Nanobody substitutions against a Streptococcus pneumoniae HIT family protein

The target was a HIT family protein from Streptococcus pneumoniae.

Target sequence: MNDTNKNQYFVYEFDTSFVEMSYSQFFEGYCILFSKEPYPSLSDMPMEFRKEFLMEMSILGDAMLEVLNAYRINYDILGNSTPVLHAHLFPRYMWKRKREEKL

Starting nanobody, numbered sequentially along the chain: QVQLVESGGGLVQAGGSLRLSCAASGSIADINIMGWYRQAPGKQRELVAAIYSVGFTSYADSVKGRFTISRDNAKNTVYLQMNSLKPGDTAVYYCNLTEVYPSEDINYWGQGTQVTVSS

The two are predicted to dock like this:
Amino acid sequence: MNDTNKNQYFVYEFDTSFVEMSYSQFFEGYCILFSKEPYPSLSDMPMEFRKEFLMEMSILGDAMLEVLNAYRINYDILGNSTPVLHAHLFPRYMWKRKREEKL
Amino acid sequence: QVQLVESGGGLVQAGGSLRLSCAASGSIADINIMGWYRQAPGKQRELVAAIYSVGFTSYADSVKGRFTISRDNAKNTVYLQMNSLKPGDTAVYYCNLTEVYPSEDINYWGQGTQVTVSS
Repeated sequence: MNDTNKNQYFVYEFDTSFVEMSYSQFFEGYCILFSKEPYPSLSDMPMEFRKEFLMEMSILGDAMLEVLNAYRINYDILGNSTPVLHAHLFPRYMWKRKREEKL
Repeated sequence: QVQLVESGGGLVQAGGSLRLSCAASGSIADINIMGWYRQAPGKQRELVAAIYSVGFTSYADSVKGRFTISRDNAKNTVYLQMNSLKPGDTAVYYCNLTEVYPSEDINYWGQGTQVTVSS
């Protein structure tokens, strides 16, 4: 288990996954959830691992909603080009929603 | 553009050791995964080991306890220490760099280095 004090992007470690946060101002509060085991897709995960990973993903989303005052989390799991599964969690904010209405 | 340069392959007797290295040239995304994949004749390419920019590592079951992946972030270089080599480890080993972006990942692959383990 790595010491979180050595990497500015490391946020949290779950049992089957770990979290990195991006410092992008375009995606404020965006997190990436990486699988600790190198499965290329959800369907390749053994069922017990998959259940825990998906639960950890939802727990992260709930924490992001509360901490960031986001109104919704968008979850993206993409995997065509990367053989190690990770999920992208995008917080959506009410103040950014009104920006699209003006366009 | 990122270019990957592998080295360290060769012929070794069963039970022996080899150390592979792969240097990435150019600027790379802060969130990235470097790793080693291998492909034996007639088989699909498979992950051997991966190391994340934050230092987490993952291993294929077949190499756990025998192979160790490490990285030098200052040099953007990844290493694979392969101990207790078996004939079944014979393959071309490919370095991979995956840059992780919100919309898509970008993958770079090395040309491969041959590892041959004789019995």

All structures and binding effects were predicted from modelled interfaces, and none was measured.

Were the binder to take on valine 54 to proline and phenylalanine 56 to tyrosine, both in CDR2, the predicted result would be no change in binding. Pro54 kept the target's Phe18 and Glu20 but lost Asn7 and Phe10. Tyr56 also lost target Phe10 while gaining a hydrogen bond to Glu13, so gains and losses may have cancelled. The starting design remained the baseline.

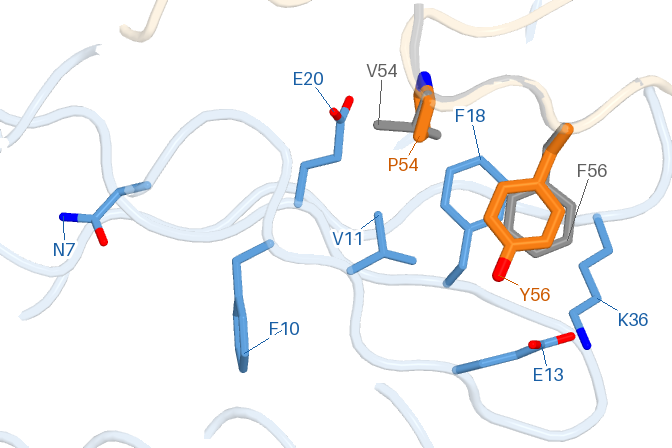
Valine 54 to proline and phenylalanine 56 to tyrosine near target Phe10, Glu13, Phe18 and Glu20, with old side chains gray, new ones orange and target residues blue. Dashes in these pictures mark polar contacts in a single prediction; the description keeps to bonds found in a majority of the models.

The variant bearing tyrosine 59 to aspartate performed like the baseline in the predictions and was not kept. This CDR2 tyrosine had only grazed target Pro38, and aspartate made no lasting contact, which suggested a peripheral position.

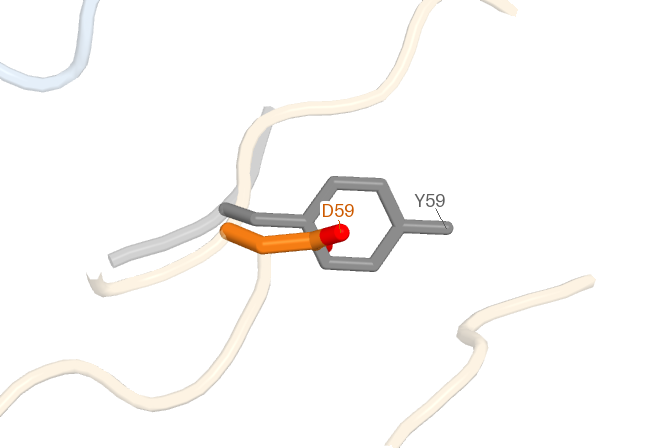
Tyrosine 59 to aspartate, with no target residue close enough to draw.

With phenylalanine 56 to histidine, the binder was expected to bind about as avidly as the baseline. The smaller, polar ring stayed on target Phe18 and traded Phe10 and Glu13 for packing and a hydrogen bond to the backbone at Lys36. The exchange appeared even, and Phe56 stayed.

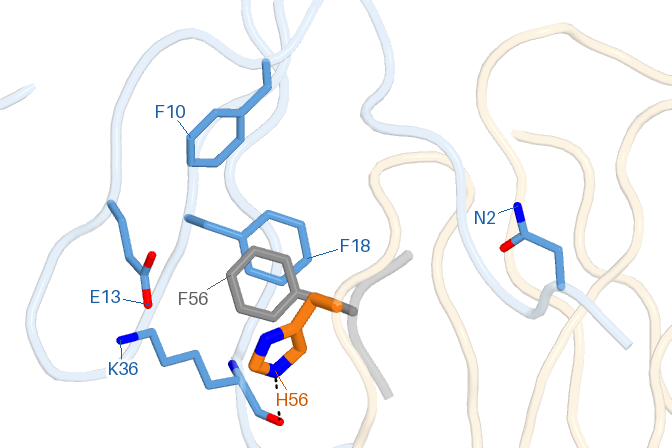
Phenylalanine 56 to histidine near target Phe10, Glu13, Phe18 and Lys36.

Taking on isoleucine 28 to lysine in CDR1 and tyrosine 52 to phenylalanine in CDR2 gave a predicted improvement in binding. Neither residue at 28 held a steady contact. Phe52 gave up a hydrogen bond to the backbone of target Ser35 but still lay against Phe18, Phe34 and Val84. That greasy patch may suit a ring without a hydroxyl, although the substitutions were not separated. Both entered the baseline.

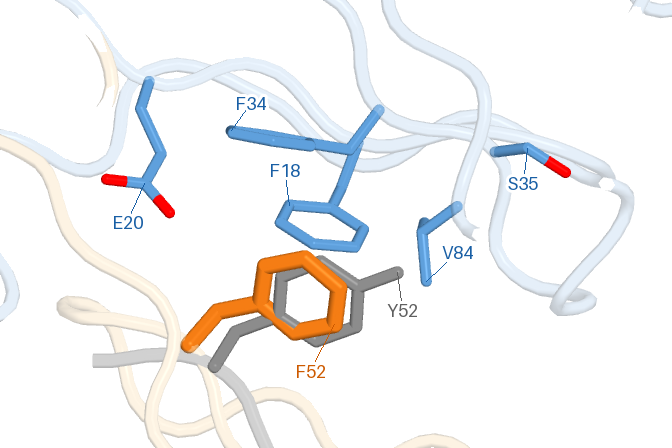
Tyrosine 52 to phenylalanine among target Phe18, Phe34, Ser35 and Val84.

The variant bearing valine 54 to glycine outperformed the baseline in the modelling and replaced it. Valine had rested on target Phe10, Phe18 and Glu20, whereas glycine hydrogen bonded to Glu20 through its backbone. Binder Ile31 and Ser53 also came against target Tyr9. Removing the side chain probably let the loop settle where valine and proline could not.

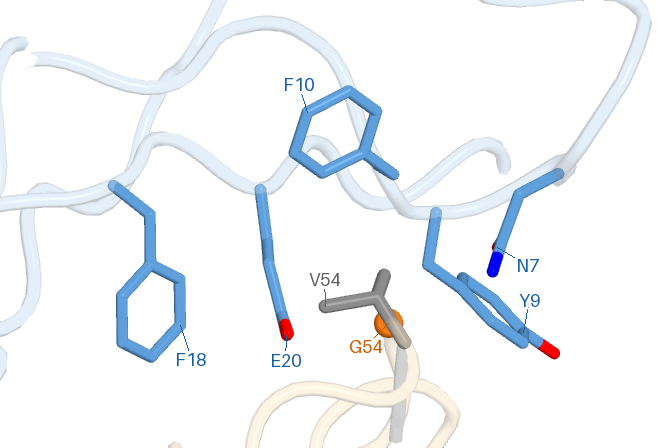
Valine 54 to glycine near target Tyr9, Phe10, Phe18 and Glu20.

With threonine 98 to serine and tyrosine 101 to leucine, both in CDR3, the binder was expected to bind less avidly than the baseline. Serine, a methyl group smaller, lost most of the packing on target Thr82. Both residues at 101 only brushed target Tyr30 and His88, so the contacts revealed little about that substitution. Neither was kept.

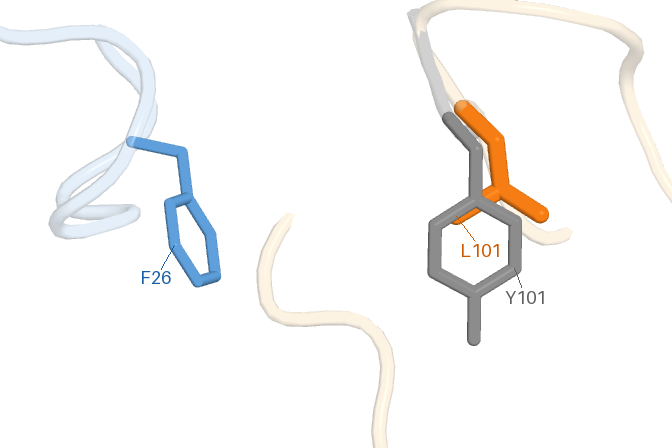
Tyrosine 101 to leucine near target Phe26.

Were the binder to take on phenylalanine 56 to valine and proline 102 to threonine, the predicted result would be a large loss of binding. Val56 kept target Phe10 and Phe18 but lost Glu13. In CDR3, Thr102 retained proline's contacts with target Tyr30 and Phe90 and added Phe27. These shifts hardly explained the drop, which may have reflected losing an aromatic ring or proline's rigidity. The pair was discarded.

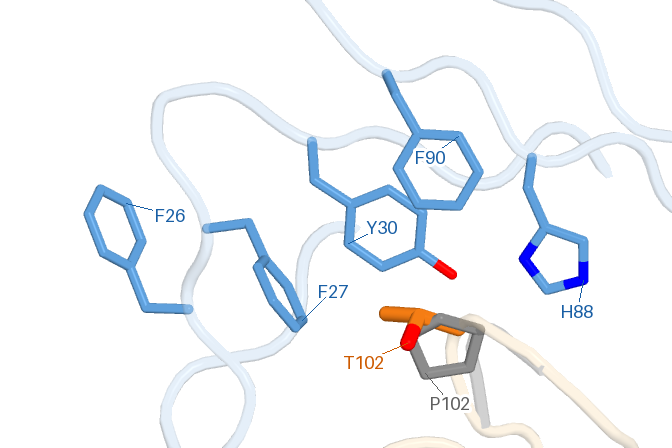
Proline 102 to threonine near target Phe27, Tyr30 and Phe90.

The variant bearing aspartate 30 to glutamate, serine 53 to glutamine and threonine 98 to isoleucine was predicted to match the baseline. In CDR1, the longer Glu30 exchanged hydrogen bonds at target Ser24 for one to the Tyr23 backbone. Gln53 added backbone hydrogen bonds to target Asn7 and Glu20, and Ile98 sat on target Thr82 as threonine had. Binder Ile31 lost target Ser22 and Phe34, perhaps offsetting the gains. The baseline stood.

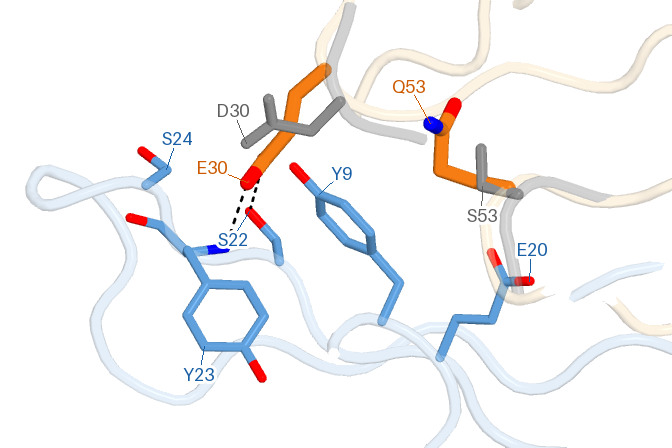
Aspartate 30 to glutamate and serine 53 to glutamine near target Tyr9, Glu20, Ser22, Tyr23 and Ser24.

With isoleucine 31 to glutamate and phenylalanine 52 to tyrosine, the binder was expected to bind far less avidly than the baseline. Ile31 in CDR1 had nestled against target Tyr9, Ser22, Ile32 and Phe34, but glutamate touched only Asn7. Tyr52 kept phenylalanine's partners. A charge was probably unwelcome on this largely hydrophobic surface, though the restored hydroxyl may have contributed. Both were dropped.

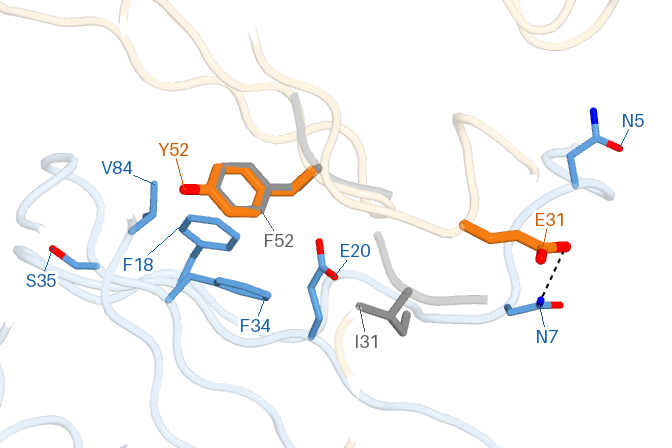
Isoleucine 31 to glutamate and phenylalanine 52 to tyrosine near target Asn7, Phe18 and Phe34, with the old binder laid onto the new pose.

Taking on serine 58 to tryptophan in CDR2 and valine 100 to isoleucine in CDR3 improved predicted binding. Serine had hydrogen bonded to the backbone of target Lys36, while tryptophan covered Glu37 and Pro38 and bonded to Glu37. Position 100 moved from target Ile32 to Phe34 and His86. An unfavorable approach of binder Asp61 to target Glu37 also disappeared. Either larger side chain could have filled the interface better, and both joined the baseline.

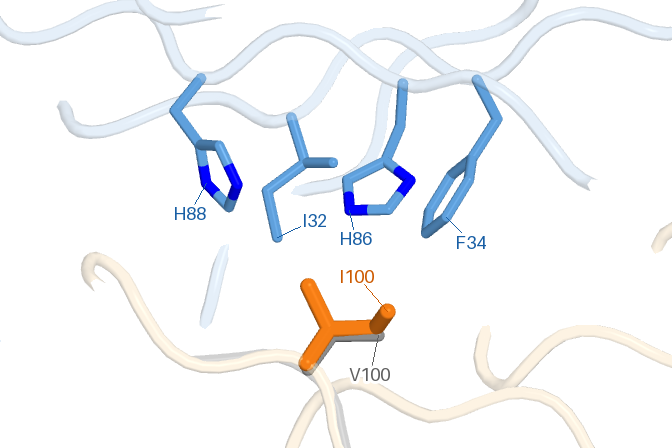
Valine 100 to isoleucine near target Ile32, Phe34 and His86.

The variant bearing lysine 28 to isoleucine, glycine 54 to valine and tryptophan 58 to serine fell far below the baseline in the predictions. Position 28 still had no steady partner. Val54 replaced the backbone hydrogen bond to target Glu20 with packing on Val11 and Glu20. Ser58 scarcely reached the target, and binder Asp61 again neared target Glu37. This agreed with the earlier gains without apportioning them, and the reversions were set aside.

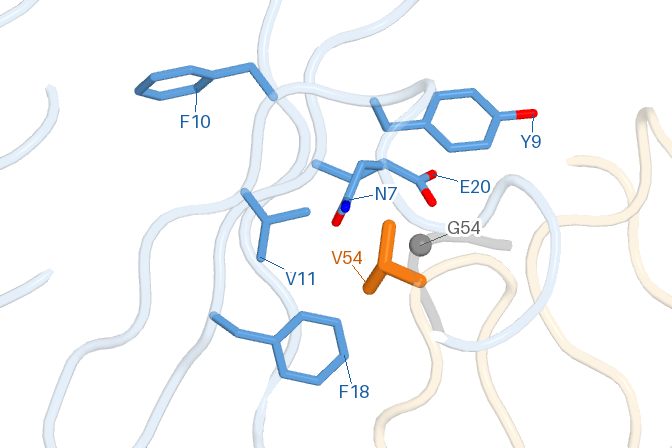
Glycine 54 to valine near target Val11, Phe18 and Glu20.

With aspartate 30 to glutamate alone, the binder was expected to bind as avidly as the baseline. Glutamate stayed on target Tyr9 and added a hydrogen bond to Ser22. Either acid seemed to fit this partly polar site, and Asp30 remained.

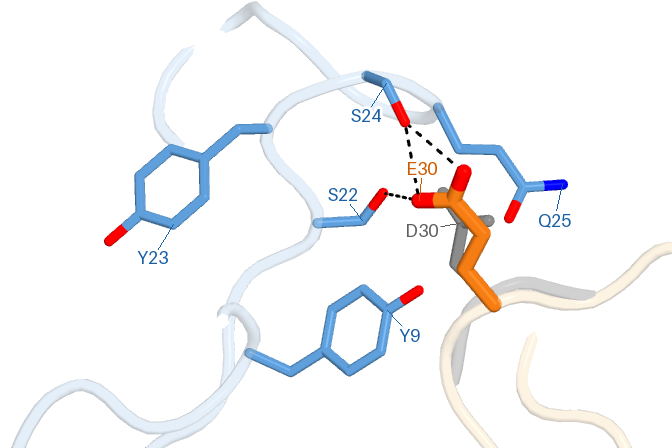
Aspartate 30 to glutamate near target Tyr9, Ser22 and Ser24.

Were the binder to take on phenylalanine 52 to tyrosine, serine 53 to alanine and isoleucine 100 to valine, the predicted result would be a loss of binding. Tyr52 packed as before, Ala53 lacked serine's hydrogen bond to target Glu20, and Val100 traded target His86 for Ile32. Any of the three could have been responsible, and none was carried forward.

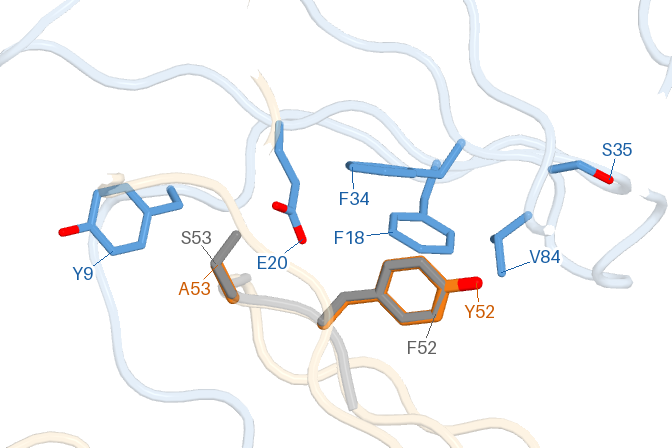
Phenylalanine 52 to tyrosine and serine 53 to alanine near target Phe18, Glu20, Phe34 and Val84.

The variant bearing phenylalanine 52 to histidine and isoleucine 100 to valine underperformed the baseline in the modelling. His52 hydrogen bonded to target Glu20 but lost Val84, and Val100 kept target His86 but lost Phe34. The binder shifted, taking its Asp30 and Ile31 off target Tyr9. The new polar bond apparently did not repay the lost packing, and the baseline was retained.

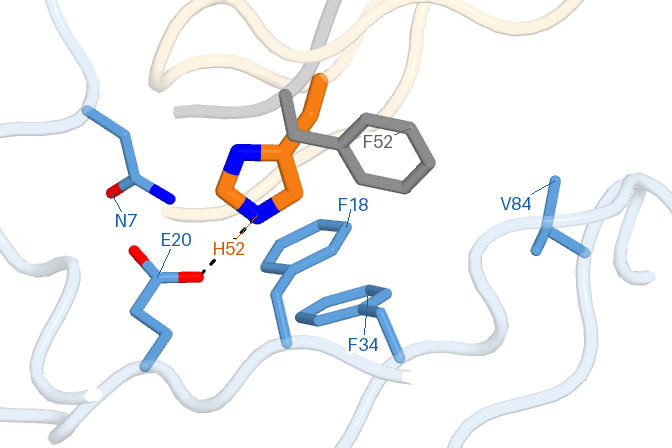
Phenylalanine 52 to histidine near target Phe18, Glu20, Phe34 and Val84.

With isoleucine 31 to histidine and phenylalanine 56 to isoleucine, the binder was expected to bind less avidly than the baseline. His31 gained hydrogen bonds to target Glu20 and the Met21 backbone but lost Phe34, while binder Ser53 lost its own bond to Glu20. Ile56 touched target Phe10 as well as Phe18. Polarity at 31 or the missing ring at 56 may have outweighed the added contacts. Neither was adopted.

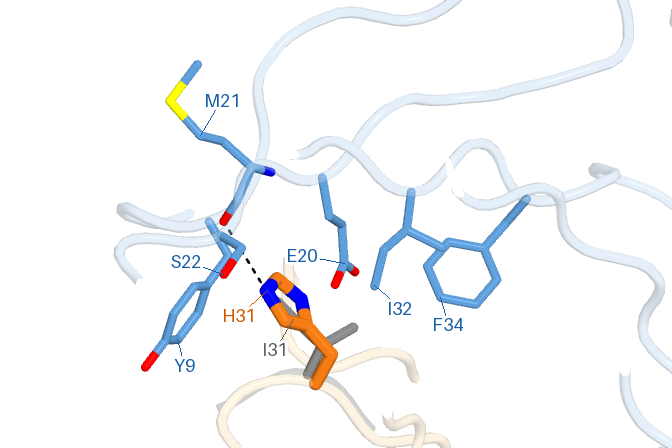
Isoleucine 31 to histidine near target Glu20, Met21, Ile32 and Phe34.

Taking on aspartate 30 to glutamate, serine 53 to glutamine and phenylalanine 56 to tyrosine gave a predicted improvement in binding. Glu30 extended from target Tyr9 to hydrogen bond with Ser22 and the Tyr23 backbone. Gln53 added packing on target Tyr9, with its backbone bonding to Asn7 and Glu20. Tyr56 spread from target Phe18 to Lys6, Phe10 and Lys36. Each had appeared in a neutral variant, so the gain may have depended on the combination or on earlier substitutions. All three entered the baseline.

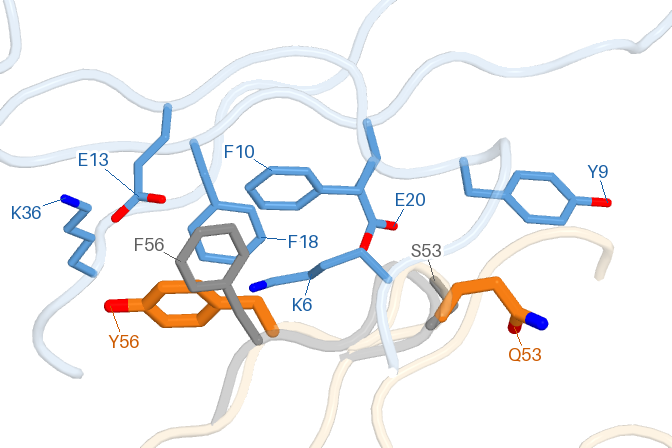
Phenylalanine 56 to tyrosine and serine 53 to glutamine near target Lys6, Tyr9, Phe10, Phe18, Glu20 and Lys36.

That variant was the best overall, with a confidently modelled interface and far better predicted binding than the start. It carried Lys28, Glu30, Phe52, Gln53, Gly54, Tyr56, Trp58 and Ile100.

Final sequence: QVQLVESGGGLVQAGGSLRLSCAASGSKAEINIMGWYRQAPGKQRELVAAIFQGGYTWYADSVKGRFTISRDNAKNTVYLQMNSLKPGDTAVYYCNLTEIYPSEDINYWGQGTQVTVSS

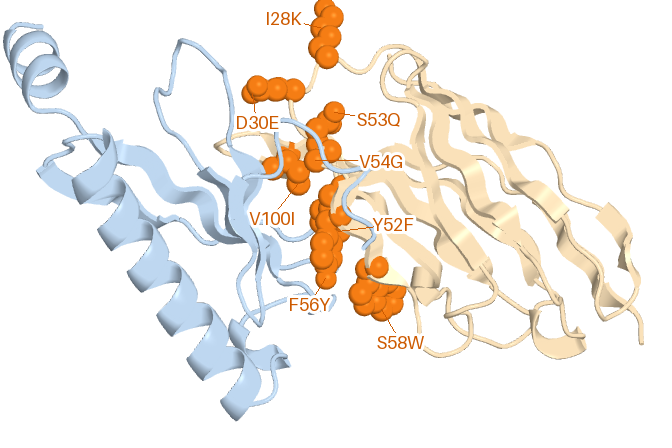
The final complex, with the target pale blue, the binder pale orange and side chains that differ from the start as orange spheres.

The predictions favored hydrophobic side chains on the target's central strands and neighboring loops: binder Ile31 against Tyr9 and Ile32, Phe52 against Phe18, Phe34 and Val84, Ile100 beside His86, and Pro102 against Phe27, Tyr30 and Phe90. In CDR2 they favored glycine at 54, with its backbone bonding to target Asn7 and Glu20, an aromatic ring at 56 over target Phe18, and tryptophan at 58 by target Glu37 and Pro38. The best design also placed an acid at 30 by target Ser22 and glutamine at 53 against target Tyr9. Binder Asp105 and Asn107, never varied, supplied hydrogen bonds around target Ser81 and His86.

The predictions disfavored variants with charge or polarity at binder position 31, tyrosine or histidine at 52, valine at 54, branched aliphatic residues at 56, or threonine at 102. Only the preference for glycine over valine at 54 was shown by a lone substitution, so the others remained inferences from combined changes.